Side-chain choices for a minibinder against a Bacillales heme oxygenase

This site on heme oxygenase from Bacillales poses a problem of mixed chemistry. Its helices expose valine, leucine, isoleucine and proline among acidic side chains, so a binder has to cover nonpolar surface right beside charges that are costly to strip of water.

The target sequence is: MNTLDIQSMQDIRDRLLEHDIYRELNTPDKVRTFMKHHVFAVWDFMSLLKRLQNLLTDVSVPWMPGKPTQYARFINEIVLGEESDEDGNGGYISHFDLYLEAMEQVEADSRPVQHFLRALRDGKSVADALSEVGVPDTVSQFVTHTMEIALHGKPHEVAAAFFYGREDIIPDMFTHLVKDIEGQGKAVDRLVYYLHRHIELDGDSHGPLAEQLLNHLCGDDPQKKQEAMETAKRSLESRIKLWQGVVDEVQGKPCCW

The starting design, a helical minibinder of 89 residues, is: SEEEARRRHRARRLAKIAVFLLQRGRRREARNVFLSLGDEEEAEEYLRLAEEAMEEYEREHGGQKQKPSLVAAEVADRILERFDAANGR

All structures and mutation effects here are computed, not measured. Each step modifies the parent, meaning the best design so far.

The first step changes binder arginine 10 to valine. In helix 1, the arginine forms salt bridges with target Glu182 and Asp189 and lies against Val188 and Val192. Predicted affinity is far higher, and the variant becomes the parent. Val10 touches target Glu182, Val188 and Asp189, while binder Arg7 gains a hydrogen bond to the Glu182 backbone. A compact side chain may let the helix settle better, outweighing the lost salt bridges.

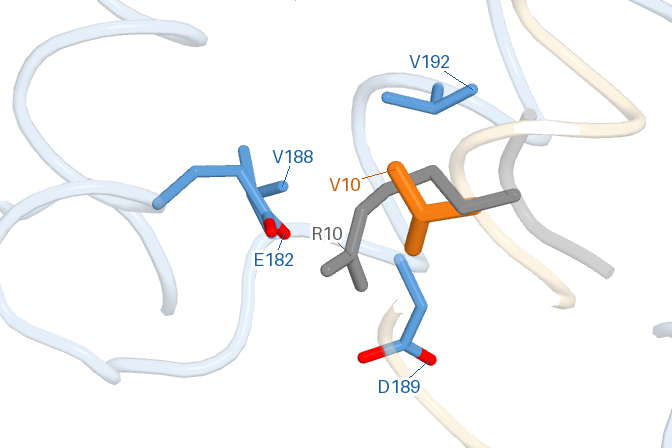
Arginine 10 to valine, with the old side chain gray, the new one orange, and target Glu182, Val188, Asp189 and Val192 blue. The close-ups each come from a single predicted structure, whose polar contacts are dashed; only those that persist from model to model count as bonds in the text.

Next comes binder valine 10 to tyrosine, replacing the side chain that sits against target Glu182, Val188 and Asp189. This ranks worse, so valine stays. The ring reaches target Val178 and Val192 but leaves Asp189, and binder Arg7 and Arg13 lose their hydrogen bonds to the target. Its bulk probably disturbs the neighboring contacts.

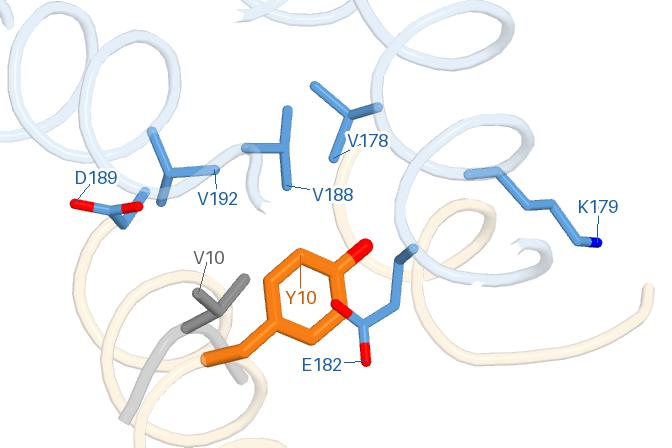
Valine 10 to tyrosine, near target Val178, Glu182, Val188 and Val192.

One turn along the helix, the mutation is arginine 13 to lysine. This binder arginine rests on target Val192 and Tyr193 and hydrogen bonds to His196. The calculation disfavors the swap. Lysine touches Val192 and His196 but loses the hydrogen bond and the Tyr193 contact, so it plausibly keeps the cost of a charge on a largely nonpolar patch with less compensation.

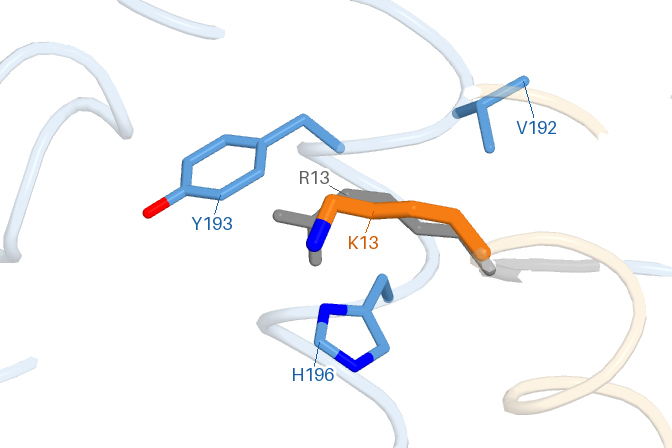
Arginine 13 to lysine, beside target Val192, Tyr193 and His196.

Changing binder arginine 13 to proline replaces the same contacts with target Val192, Tyr193 and His196. Predicted affinity is essentially unchanged, and the parent is retained. Proline lies against Val192 and His196, while binder Lys16 gains a hydrogen bond to His196 and binder Arg6 a salt bridge to target Glu182. These gains and the nonpolar ring may offset the strain proline usually puts on a helix.

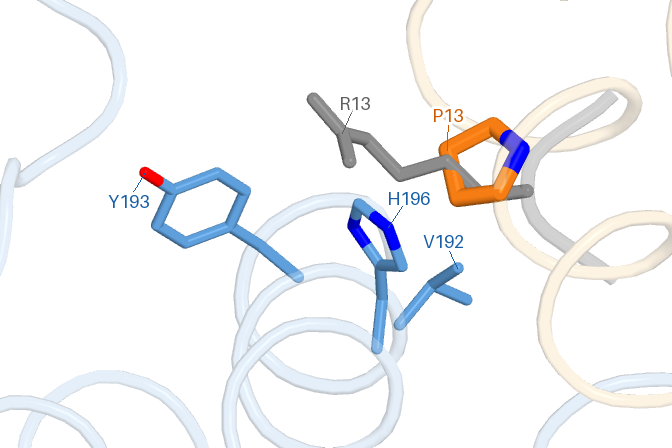
Arginine 13 to proline, with target Val192, Tyr193 and His196.

The next step takes binder isoleucine 17 to leucine, where helix 1 meets target Pro171, Leu195 and His196. The variant ranks far worse and is dropped. Leucine touches target Leu195 and Ile199, losing Pro171 and His196, and binder Phe20 and Arg24 each lose an interaction with Ile199. Since the two side chains are isomers, the position of the branch seems to matter more than hydrophobicity alone.

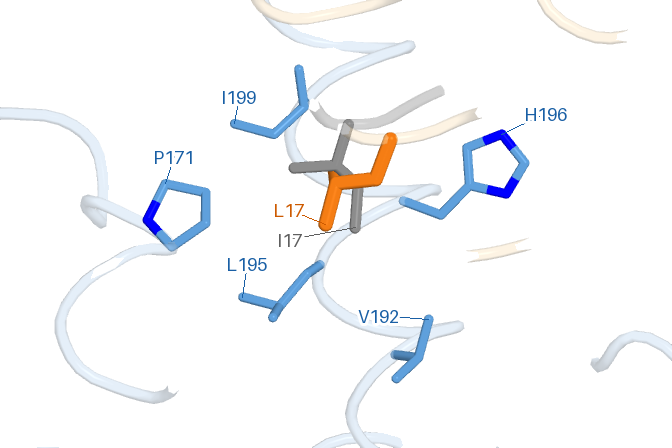
Isoleucine 17 to leucine, among target Pro171, Leu195, His196 and Ile199.

In binder helix 2, valine 33 to alanine changes a residue that leans on target Asp172. The mutation is predicted to diminish binding and is not kept. Alanine only grazes target Pro171, and no other contacts change, suggesting that valine's methyl groups fill useful space.

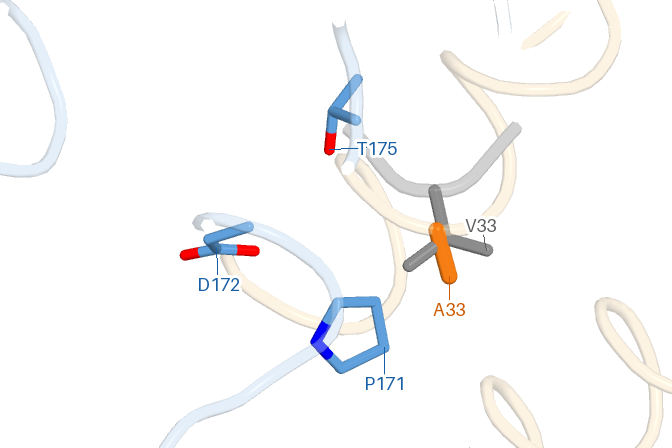
Valine 33 to alanine, opposite target Pro171, Asp172 and Thr175.

Back in helix 1, binder arginine 13 to leucine again replaces the residue that covers target Val192 and Tyr193 and hydrogen bonds to His196. This variant outperforms the parent in silico and takes its place. Leucine contacts all three residues without the hydrogen bond. Taken with lysine and proline, this suggests that the patch prefers nonpolar coverage from a residue comfortable in a helix.

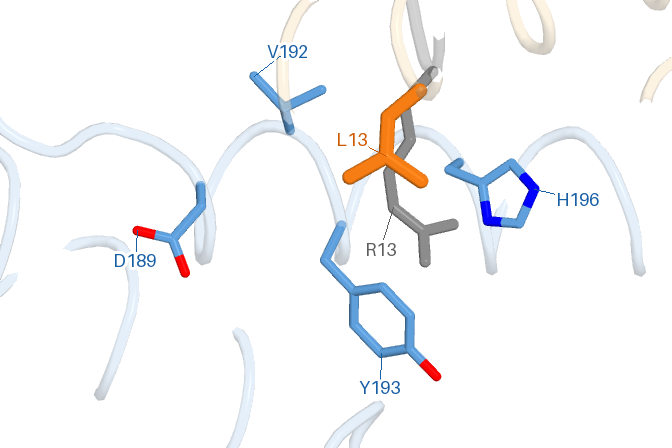
Arginine 13 to leucine, alongside target Val192, Tyr193 and His196.

With Val10 and Leu13 in the parent, valine 10 to glutamine revisits the contact with target Glu182, Val188 and Asp189. Predicted affinity is lower, and valine remains. Glutamine hydrogen bonds to Glu182 and the Asp189 backbone and touches target Val192, but binder Arg6, Ile17 and Ser36 each lose a contact. The new bonds apparently do not pay for accommodating a longer, more flexible side chain.

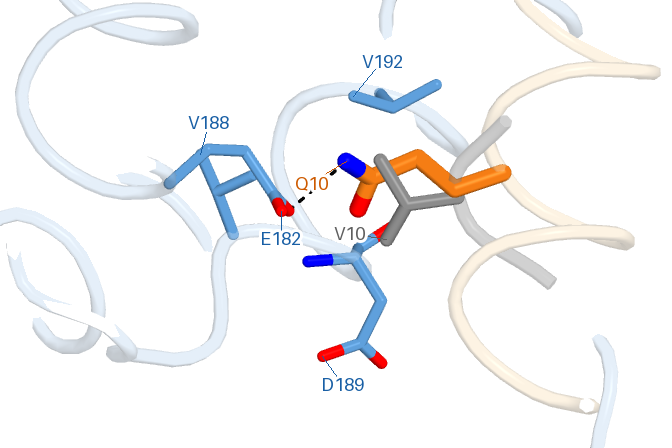
Valine 10 to glutamine, with target Glu182, Val188, Asp189 and Val192.

Binder valine 10 to arginine puts the starting residue in place of valine's contacts with target Glu182, Val188 and Asp189, now alongside binder Leu13. It is strongly disfavored by the calculation. The salt bridges to Glu182 and Asp189 return, and others form elsewhere, yet binder Arg6 loses target Ala187 and binder Ser36 loses target Val178. Size again appears to count for more here than complementary charge.

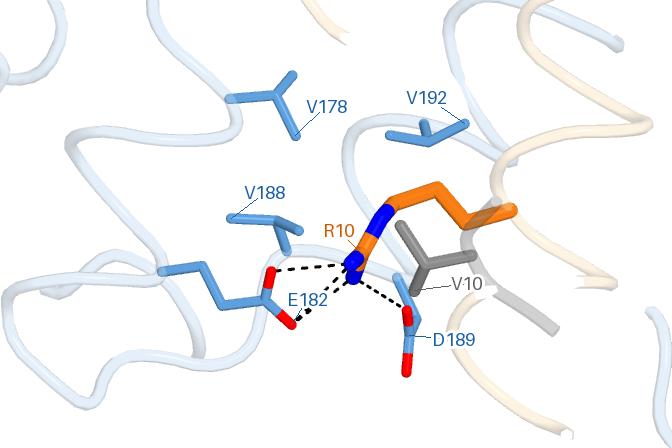
Valine 10 to arginine, near target Glu182, Val188, Asp189 and Val192.

Toward the end of binder helix 1, the mutation is arginine 24 to leucine. The arginine hydrogen bonds to the backbone of target Ile199 and lies against that residue and Gly203. Predicted affinity is much lower, so arginine stays. Leucine makes only glancing contact with Ile199, probably lacking the reach as well as the hydrogen bond donors that this spot calls for.

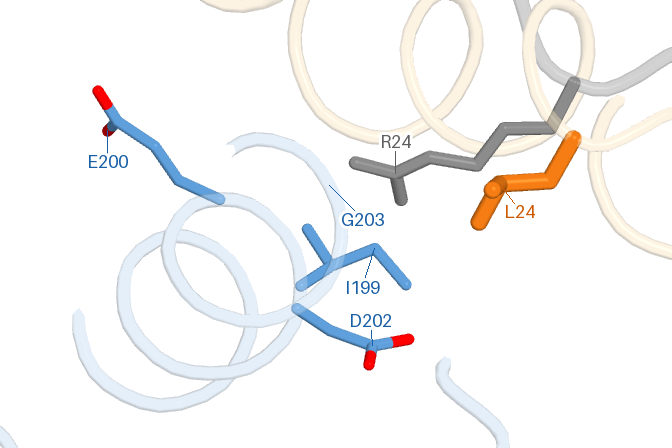
Arginine 24 to leucine, facing target Ile199, Asp202 and Gly203.

The following step pairs two binder mutations, valine 10 to asparagine and glutamate 29 to methionine. Valine touches target Glu182, Val188 and Asp189, while the glutamate, in helix 2, sits against the likewise negative target Asp172. Together they are predicted to boost binding, and both pass into the parent. Asn10 hydrogen bonds to Glu182 and touches target Asp189 and Val192, and Met29 contacts target Leu17, Tyr22 and Asp172. Binder Arg26 also reaches target Leu17, and binder Arg24 gains a salt bridge to target Asp202. Methionine may relieve repulsion while extending nonpolar contact, and asparagine may add a hydrogen bond with little bulk, but neither can be credited separately.

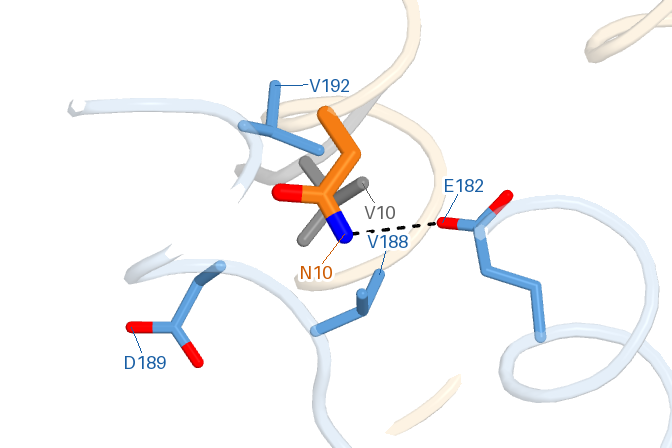
Valine 10 to asparagine, beside target Glu182, Val188, Asp189 and Val192.

Another pair, both in binder helix 1, is arginine 6 to isoleucine and asparagine 10 to tyrosine. The arginine just brushes target Ala187, and the asparagine engages target Glu182, Asp189 and Val192. The combination underperforms in silico by a wide margin and is set aside. Ile6 has no lasting target contact, Tyr10 touches target Glu182 and Val188 without the hydrogen bond, and binder Arg26 and Met29 lose target Leu17. Tyrosine's bulk could be responsible, as could the loss of arginine.

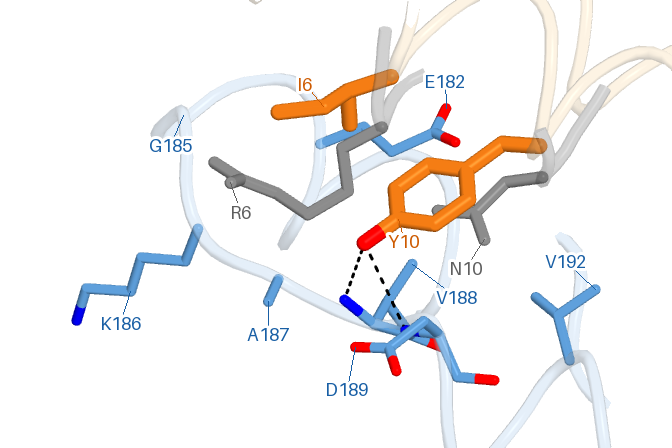
Arginine 6 to isoleucine and asparagine 10 to tyrosine, with target Glu182, Ala187, Val188 and Asp189.

Binder arginine 6 to phenylalanine changes only the residue that skims target Ala187. It ranks far worse than the parent. The ring finds no stable partner, binder Asn10 loses target Val192, and binder Arg26 and Met29 again lose target Leu17. Arginine's slight direct contact does not explain so large an effect, though its charge may suit the acidic surface nearby.

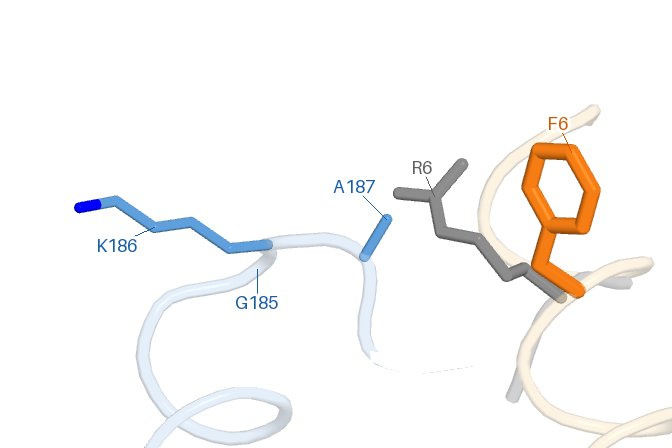
Arginine 6 to phenylalanine, near target Gly185, Lys186 and Ala187.

Within binder helix 1, leucine 14 to proline replaces a side chain resting on target Val192. The calculation heavily disfavors it, and leucine is kept. Proline makes no consistent target contact, and binder Asn10 loses Glu182, Asp189 and Val192 on the target, although binder Ser69 gains hydrogen bonds to target Asp204. Proline likely distorts the helix here while also removing a nonpolar contact.

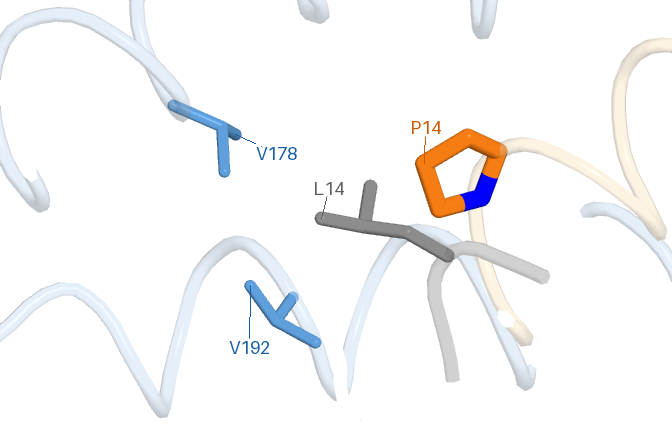
Leucine 14 to proline, opposite target Val178 and Val192.

In binder helix 2, serine 36 to alanine alters a residue lying against target Thr175. The variant ranks about level with the parent, which is retained. Alanine lightly brushes target Thr175, Val178, Lys179 and Glu182, and the result suggests that the serine hydroxyl contributes little.

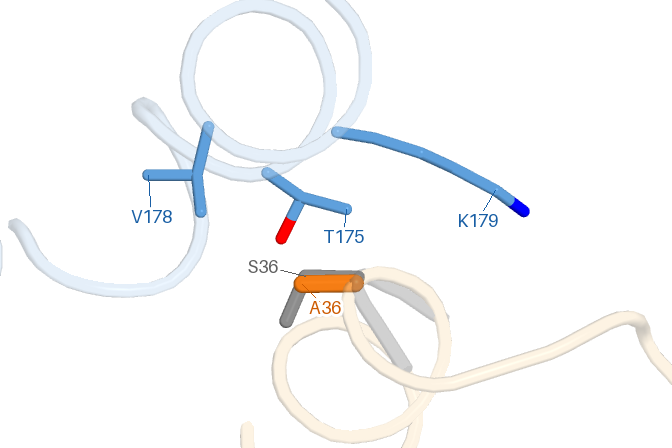
Serine 36 to alanine, beside target Thr175, Val178 and Lys179.

The best design overall carries Asn10, Leu13 and Met29, has a confidently predicted interface, and ranks far better than the start. Its sequence is: SEEEARRRHNARLLAKIAVFLLQRGRRRMARNVFLSLGDEEEAEEYLRLAEEAMEEYEREHGGQKQKPSLVAAEVADRILERFDAANGR

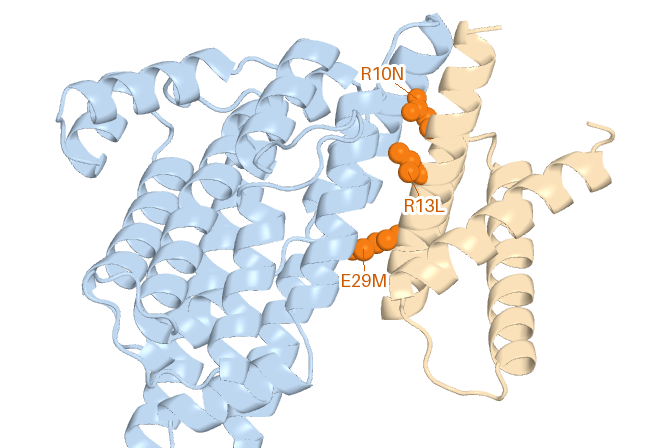
The whole final complex, with the target pale blue, the binder pale orange, and side chains that differ from the start as orange spheres.

For this target, the predictions favor a nonpolar stripe on binder helix 1, with Leu13, Leu14 and the beta-branched Ile17 covering target Pro171, Val192, Tyr193, Leu195 and His196. Binder Phe20 and Leu21 continue the stripe over target Ile199, though neither is varied here. At binder position 10 the preference is for something compact, either valine or, together with Met29, asparagine. Arginine is favored at binder position 24, where it reaches target Asp202, and for less clear reasons at position 6. On helix 2, the favored design has Val33 and an uncharged Met29 beside target Asp172, while position 36 accepts serine or alanine. The calculations argue against long or bulky residues at binder position 10, even ones that add salt bridges, and against phenylalanine at 6, lysine at 13, proline at 14, leucine at 17 or 24, and alanine at 33.